# Side-chain replacements in a minibinder against a methyltransferase domain-containing protein

The target is a methyltransferase domain-containing protein from leotiomyceta.

Target sequence: MPTKSPAHVQDSPSLIPTEPLSFNHSPKTHLRRVPNTAPHRTAPNPTMIPANQLIAQVRSNLPPSDLQAFYAQWASTYNTHIVAPQNYVSPTLIAQIACQSLHYPTLRILDAGCGTGLVGVALAESGATYIDGLDFSPAMLAQARLTGCYRNLFVGDLLQTIEVPDGTYDLVTCAGTFTYGHVGPDPALREFSRILVPNGLIIATILEEVWESGGYKAEIEKLEAGGILEVVSVELNDYRKGCDKAHMIVLKKKGSN

Starting binder sequence: MSEEDKAELARLEDRLDRLLAEGEALNAAIRKNGEPEDSPNDKEWNRVRDQRLETLRKIKALQ

Modelled complex:
């Protein structure tokens, strides 16, 4: 019975801060992390909702409360106006890979950069029972909560330390986050490795256009050469059918003993 | 969408709302009591989650 190790079982309620989710406590840090990736830069597809209006409003230095309301508006329409018209396939592909893991239903999973929760839904539909989510945007997390698939939701910035203990998770997923934005491979990939148990997995997408220029290939090579991670696979797949592609990467945390 | 499909969608959406609220209440109880995995409430949370996922699939099938 591959439940979490005893140290992780008693940590499930404690993975959430002792306070309620701090959707209202983090908006100020969000102002400095405007993604450099606007959806309109990756695809002039007529089905793309033009995100340049959102990015322009964020870059106009909106007060935190106005920015929170703006993200809430975008989050509430994101799945109906961006995801479905784009034929976004990454959540299904990630779940297909993840469910091949031995004892998959018992894995403790972090969906890093979870957005509105599409990967969490796909993982749960494939049998996962313990999924936490982390995202920069409280408004996106409010939508992820509505999926009902996540046990704990955290506001967090992948440019910073992830506020969980070492070795907390068996699997980290990260889809749609490694794109043109300011979130890069470092410290995110090292932090994913830190929070994984030995031999735990990272399953992530990296937009083709930033694979080399964004430093992802080089950082993965550095971490592998340093004995931190092992590359299990790198495959180029559709990101949005008929539009763009992303590398689907599977990395394994080295067993240090 | 037929009038029958619209009525079914409304029923499924109501069910989804009830299942979400039920899951949130179970999760709150689990946190309040420090309940372990596989407690009765944890098992019920998973059952409610599975029913919510099934309801979502039915909603997608109507669209």
């Amino acid at each position: 019975m591959p439940t979490k190790s005893p140290a992780h079982v008693q940590d499930s309620p404690s993975l959430i801060p002792t306070e309620p989710l701090s959707f209202n406590h983090s908006p100020k840090t969000h102002l400095r992390r405007v993604p450099n990736t606007a959806p309109h830069r990756t695809a002039p597809n007529p089905t793309m909702i033009p995100a340049n209006q959102l990015i322009a409003q964020v870059r106009s230095n909106l007060p935190p409360s106005d920015l929170q309301a703006f993200y809430a508006q975008w989050a509430s329409t994101y799945n109906t106006h961006i995801v479905a018209p784009q034929n976004y396939v990454s959540p299904t592909l990630i779940a297909q890979i993840a469910c091949q893991s031995l004892h998959y239903p018992t894995l403790r999973i972090l969906d890093a950069g979870c957005g509105t929760g599409l990967v969490g839904v796909a993982l749960a539909e494939s049998g996962a029972t313990y999924i936490d989510g982390l995202d920069f945007s409280p408004a996106m997390l409010a939508q992820a909560r509505l999926t009902g698939c996540y046990r704990n939701l955290f506001v967090g910035d992948l440019l910073q330390t992830i506020e969980v203990p070492d070795g907390t998770y068996d699997l980290v997923t990260c889809a749609g986050t490694f794109t043109y934005g300011h979130v890069g491979p470092d410290p995110a990939l090292r932090e994913f490795s830190r929070i994984l148990v030995p031999n735990g997995l990272i399953i992530a997408t990296i937009l083709e256009e930033v694979w080399e220029s964004g430093g992802y290939k080089a950082e993965i090579e550095k971490l592998e050469a340093g004995g931190i991670l092992e590359v299990v696979s790198v495959e180029l797949n559709d990101y949005r059918k008929g539009c763009d592609k992303a590398h689907m990467i599977v990395l394994k945390k080295k067993g240090s003993n | 969408m037929s009038e029958e499909d619209k009525a079914e969608l409304a029923r499924l959406e109501d069910r989804l709302d009830r299942l979400l609220a039920e899951g949130e209440a179970l999760n709150a109880a689990i946190r309040k009591n420090g309940e372990p995995e596989d407690s009765p409430n944890d098992k019920e949370w998973n059952r409610v989650r599975d029913q919510r996922l099934e309801t979502l699939r039915k909603i997608k099938a109507l669209q």

Every structure here, and every verdict on whether a change helps or harms binding, is computed rather than measured.

## Glu37Met

Binder Glu37 sits in the loop between the two helices. The starting design has no reliable placement on the target, so we cannot say what it touches. Glu37Met renders the binder more potent in predicted binding.

Met37 rests against target Thr106 and Tyr130, whose methyl group and aromatic ring probably suit a flexible, nonpolar side chain better than a carboxylate. This mutant becomes the baseline.

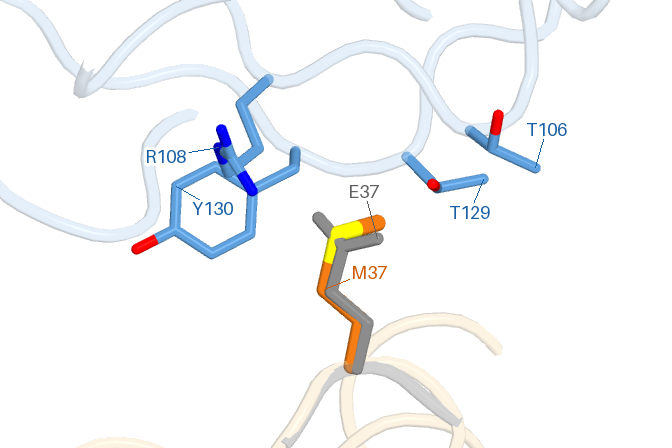
Glu37Met near target Thr106, Arg108 and Tyr130, with the old binder overlaid on the new pose (old side chain gray, new one orange, target residues blue). These views use one predicted model apiece and draw its polar contacts as dashes; the text counts only contacts that most of the models share.

## Leu9Phe and Glu13Arg

Neither Leu9 nor Glu13, in the binder's first helix, touches the target consistently. Leu9Phe and Glu13Arg together are expected to lower affinity sharply.

The mutant has no dependable docking position. The old contacts do not explain this, and the added bulk cannot be separated from the charge reversal.

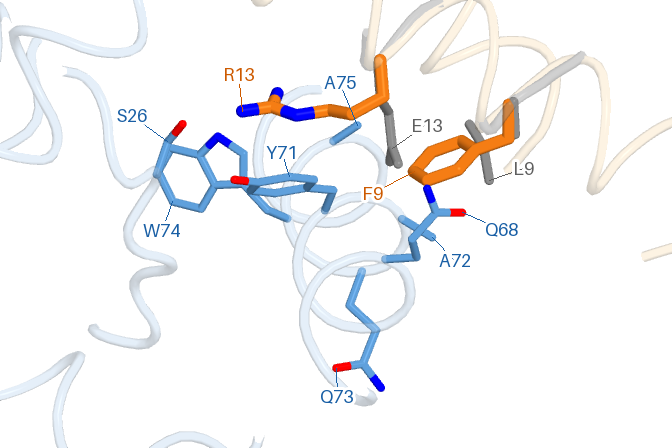
Leu9Phe and Glu13Arg overlaid on the baseline pose, near target Gln68, Tyr71 and Trp74.

## Asp17Tyr and Asp42Arg

Binder Asp17, in the first helix, grazes target Lys28, while Asp42, in the second, forms a salt bridge with target Arg151. Predicted affinity after both replacements is greatly reduced.

No convincing complex emerges. An arginine facing Arg151 would turn attraction into repulsion, although the tyrosine may also contribute.

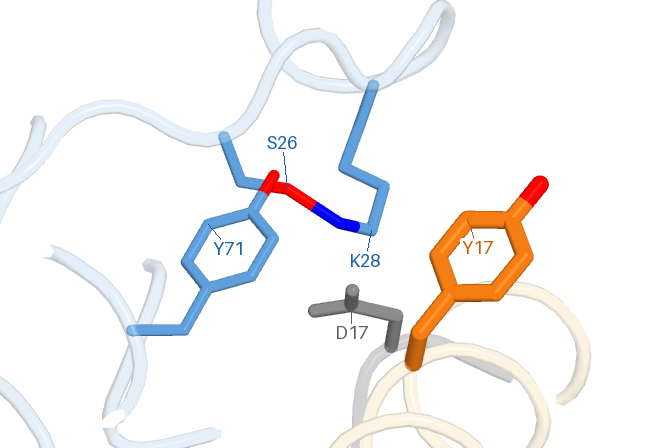
Asp17Tyr overlaid on the baseline pose, near target Ser26, Lys28 and Tyr71.

## Glu24Leu and Asn27Phe

In the binder's first helix, Glu24 pairs with target Arg145, and Asn27 lies against target Arg151 and hydrogen-bonds to its backbone. From what the model says, Glu24Leu with Asn27Phe likely diminishes binding severely.

The binder's placement becomes uncertain. Neither hydrophobic side chain can reproduce those polar interactions, and either loss could be responsible.

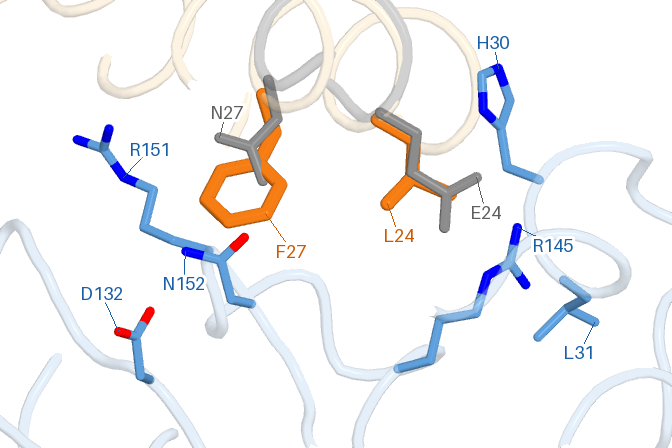
Glu24Leu and Asn27Phe overlaid on the baseline pose, near target Arg145, Arg151 and Asn152.

## Glu24Met

Here binder Glu24, the partner of target Arg145, is replaced alone. Compared with the baseline, the Glu24Met mutant's predicted binding is far worse.

It finds no settled pose. Methionine has roughly glutamate's reach but no charge, which suggests that the salt bridge is what counts.

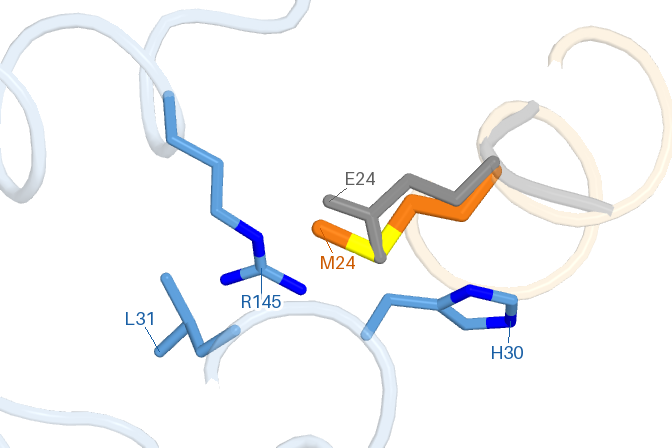
Glu24Met overlaid on the baseline pose, near target His30, Leu31 and Arg145.

## Asp42Ser

This replacement changes only binder Asp42, which pairs with target Arg151. Carrying Asp42Ser, the binder is predicted to attach much less firmly.

The model cannot place it reliably. Serine is small and neutral, so losing the acid appears sufficient to do the damage, even without the repulsion an arginine might add.

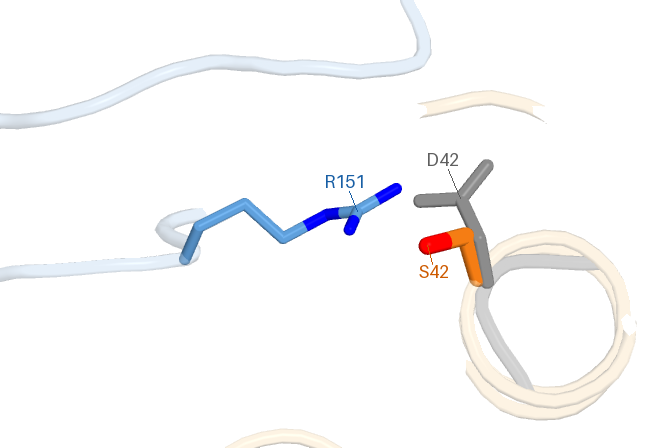
Asp42Ser overlaid on the baseline pose, beside target Arg151.

## Arg49Met

Arg49, in the binder's second helix, lies against target Ala124 and Cys149 and hydrogen-bonds to the backbone of target Ala128. Arg49Met renders the modelled binder far less potent.

No new contacts can be trusted. Methionine can mimic arginine's aliphatic stem but cannot donate a side-chain hydrogen bond, so the polar tip probably matters.

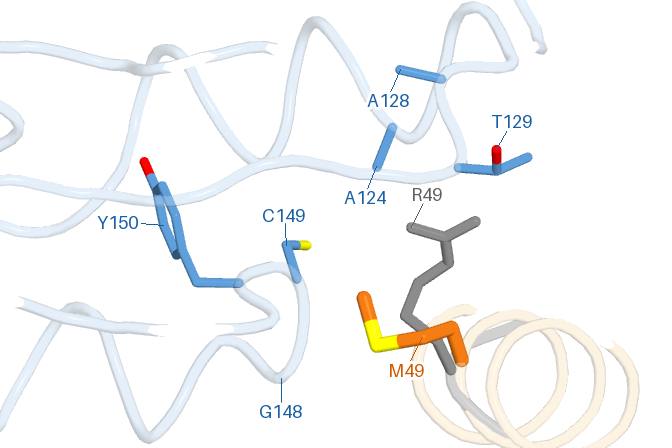
Arg49Met overlaid on the baseline pose, near target Ala124, Ala128 and Cys149.

## Glu13Met and Gly23Gln

Glu13 and Gly23, both in the binder's first helix, make no persistent contact with the target. Glu13Met and Gly23Gln together are expected to raise affinity.

Met13 nestles against target Tyr71 and Trp74, while Gln23 meets target Gly148 and hydrogen-bonds to its backbone. The pose shifts, bringing binder Lys6 onto target Gln68, and binder Leu9 and Ala10 onto target Tyr71. In exchange, binder Leu20 loses its packing against target Leu146, and binder Arg52 its hydrogen bond to the backbone of target Thr147.

The gain could come from methionine covering aromatic rings, from the new hydrogen bond, or from both. The two replacements join Met37 in the baseline.

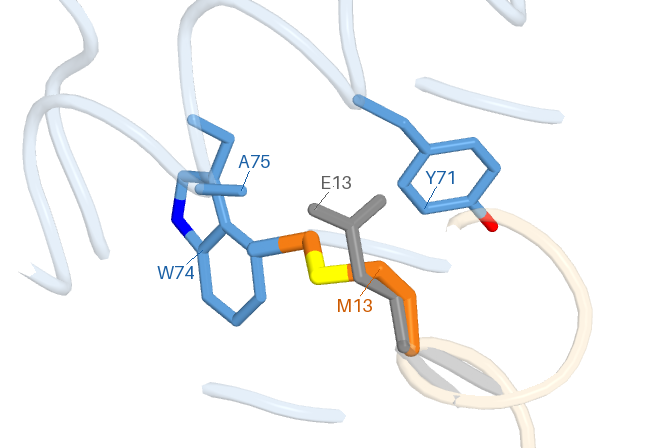
Glu13Met near target Tyr71, Trp74 and Ala75, with the old binder overlaid on the new pose.

## Leu20Val

Leu20, in the binder's first helix, now only brushes target Arg145, Leu146 and Gly148. Computed affinity after Leu20Val is reduced.

Val20 makes no lasting contact, and the pose moves, undoing the packing of binder Leu16 against target Tyr78 and binder Asn27 against target Arg151. Valine is shorter and less comfortable in a helix, and either property might alter how this helix sits.

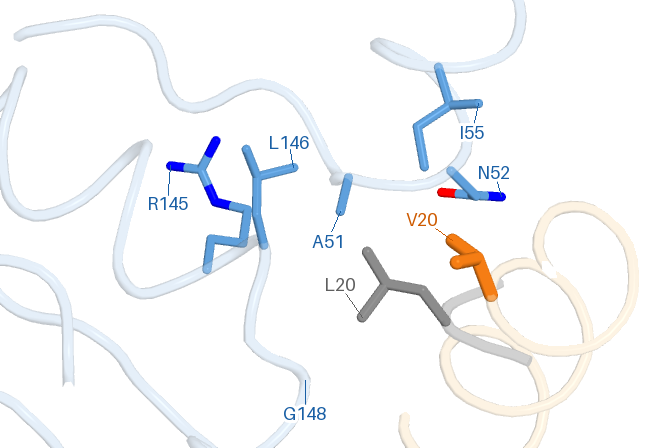
Leu20Val near target Arg145, Leu146 and Gly148.

## Glu24Leu and Gln63Leu

Binder Glu24 bridges to target Arg145, while the binder's C-terminal Gln63 skims target Ala75, Ser76 and Asn79. According to the model, replacing both with leucine likely weakens binding drastically.

The mutant lacks a well-defined pose. Given Glu24Met, the lost salt bridge is a plausible cause, and the effect of Gln63Leu alone remains unknown.

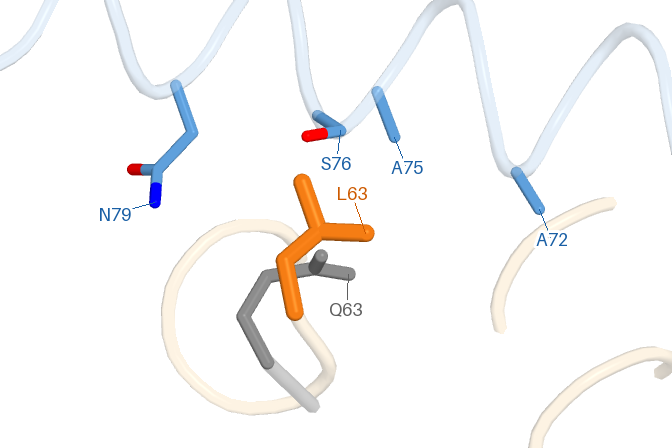
Gln63Leu overlaid on the baseline pose, near target Ala75, Ser76 and Asn79.

## Arg31Lys and Trp45Phe

Arg31, in the binder's first helix, hydrogen-bonds to target Asn152. Trp45, in the second, lies across the target loop at Cys149, Tyr150 and Arg151. Set against the baseline, the mutant with Arg31Lys and Trp45Phe is predicted to bind far worse.

Its docking is unresolved, although charge and aromatic character are preserved. Lysine may miss the hydrogen bond, or phenylalanine may cover too little of the loop.

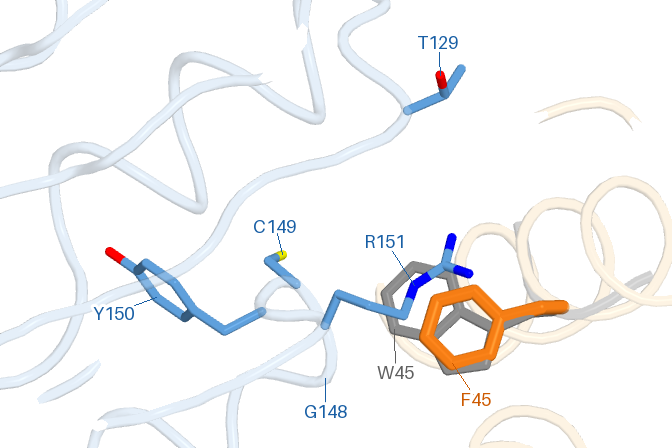
Trp45Phe overlaid on the baseline pose, near target Cys149, Tyr150 and Arg151.

## Asp14Gly and Asn46Trp

Asp14, in the binder's first helix, makes glancing contact with target Arg59 and Tyr71. Asn46, in the second, sits against target Thr129 and hydrogen-bonds to its backbone. With Asp14Gly and Asn46Trp, the binder is expected to hold on much less firmly.

No credible pose remains. Tryptophan may be too large for the asparagine's place, and glycine may loosen the first helix, but this pair cannot distinguish the two.

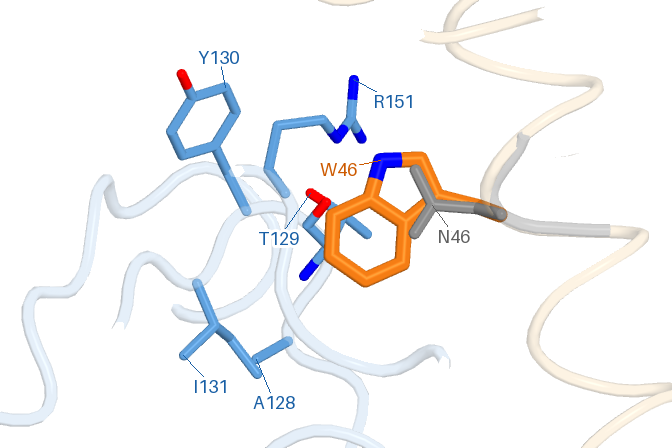
Asn46Trp overlaid on the baseline pose, near target Ala128, Thr129 and Tyr130.

## Trp45Leu

Binder Trp45, which covers target Cys149, Tyr150 and Arg151, now changes by itself. Trp45Leu leaves the binder far less potent in predicted binding.

The model finds no clear seat for it. Hydrophobicity alone seems insufficient, and a need for the broad indole ring would also fit the phenylalanine-containing mutant.

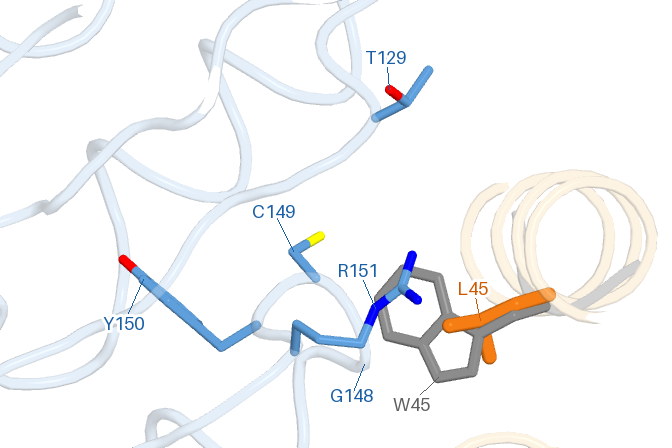
Trp45Leu overlaid on the baseline pose, near target Cys149, Tyr150 and Arg151.

## Leu56Glu

Leu56, in the binder's second helix, leans on target Tyr78 and Ile82. Leu56Glu is expected to lower affinity greatly.

The mutant cannot be positioned with confidence. A carboxylate against this nonpolar patch would probably shed water without gaining a compensating partner.

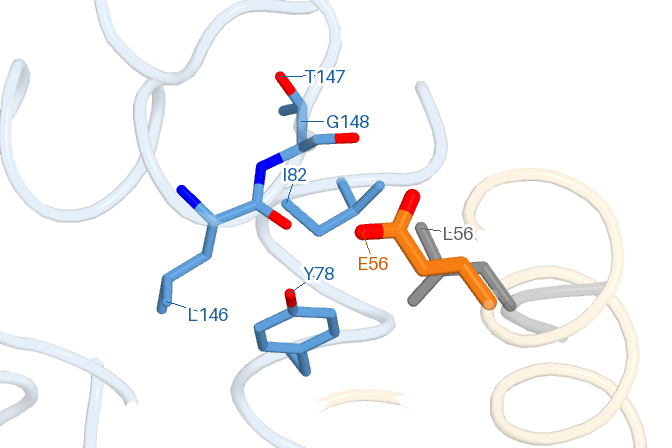
Leu56Glu overlaid on the baseline pose, near target Tyr78, Ile82 and Leu146.

## Glu24Tyr

This mutant puts tyrosine in place of binder Glu24, the acid facing target Arg145. Predicted affinity after Glu24Tyr is steeply reduced.

The bound arrangement is again uncertain. Tyrosine can stack on arginine or hydrogen-bond to it, but like methionine and leucine it apparently cannot stand in for the negative charge.

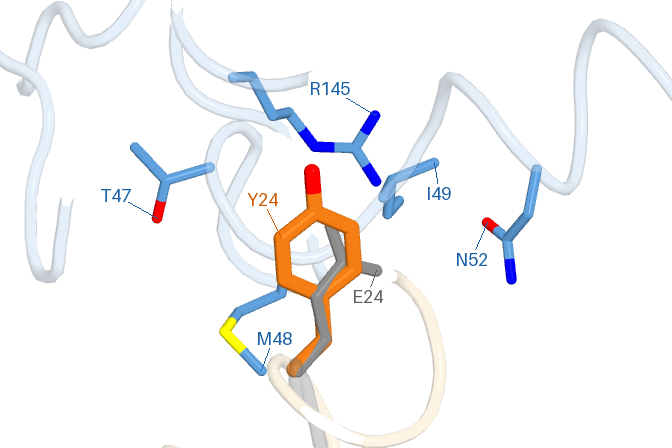
Glu24Tyr overlaid on the baseline pose, near target Met48, Asn52 and Arg145.

## Leu16Ala

Leu16, in the binder's first helix, contacts target Trp74 and Tyr78. From what the model says, Leu16Ala likely enhances binding.

Ala16 has no consistent target partner. As the pose shifts, binder Lys6 leaves target Gln68, and binder Leu9 and Ala10 leave target Tyr71. These losses do not explain the gain, though a small, helix-favoring residue may let the rest of the interface settle better. The replacement is kept.

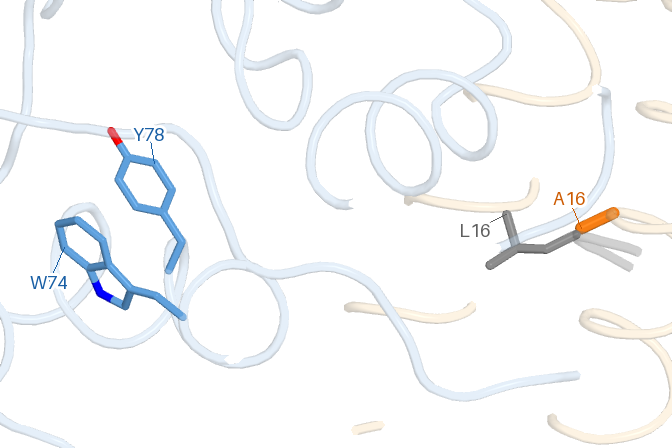
Leu16Ala near target Trp74 and Tyr78.

## Glu37Met, Glu13Met, Gly23Gln and Leu16Ala together

The best design carries these four replacements. Its predicted binding is far better than that of the starting binder, and its interface is modelled with confidence.

Final binder sequence: MSEEDKAELARLMDRADRLLAEQEALNAAIRKNGEPMDSPNDKEWNRVRDQRLETLRKIKALQ

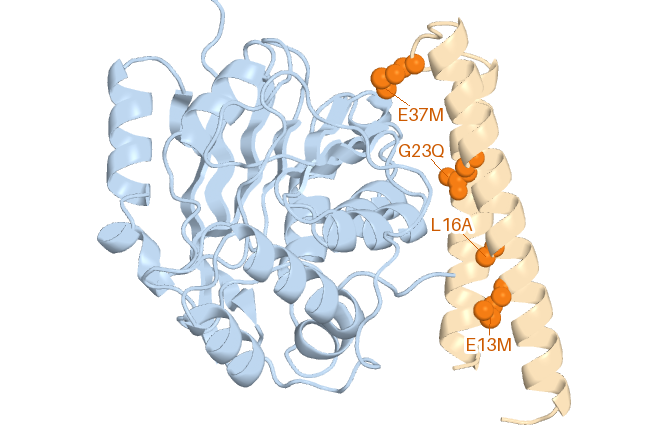
The final complex, with the target pale blue, the binder pale orange and the side chains that differ from the start as orange spheres.

## What this target wants from a binder

The predictions favor acids at binder positions 24 and 42, opposite target Arg145 and Arg151, and tryptophan at 45, across target Cys149 to Arg151. They also favor arginine at 49, reaching the backbone of target Ala128, and methionine at 37, against target Thr106, Arg108 and Tyr130. Single replacements support each choice.

Around these, polar binder side chains hydrogen-bond to the target's backbone: Gln23 to Gly148, Asn27 to Arg151, Asn46 to Thr129, and Arg52 to Leu146 and, once more, Thr147. Binder Leu53 rests on target Cys149, and binder Arg57 pairs with target Glu125. Binder Arg31 hydrogen-bonds to target Asn152 despite lying against the like-charged target Arg33. None of these positions is tested alone, so their individual importance is less certain.

Outside the main interface, the predictions prefer alanine to leucine at binder position 16, and leucine to valine at 20. The Met13 contacts are not among those defining the final complex. The changes predicted to be worth avoiding are neutralizing Glu24 or Asp42, shrinking Trp45, removing the polar tip of Arg49 and putting an acid at position 56.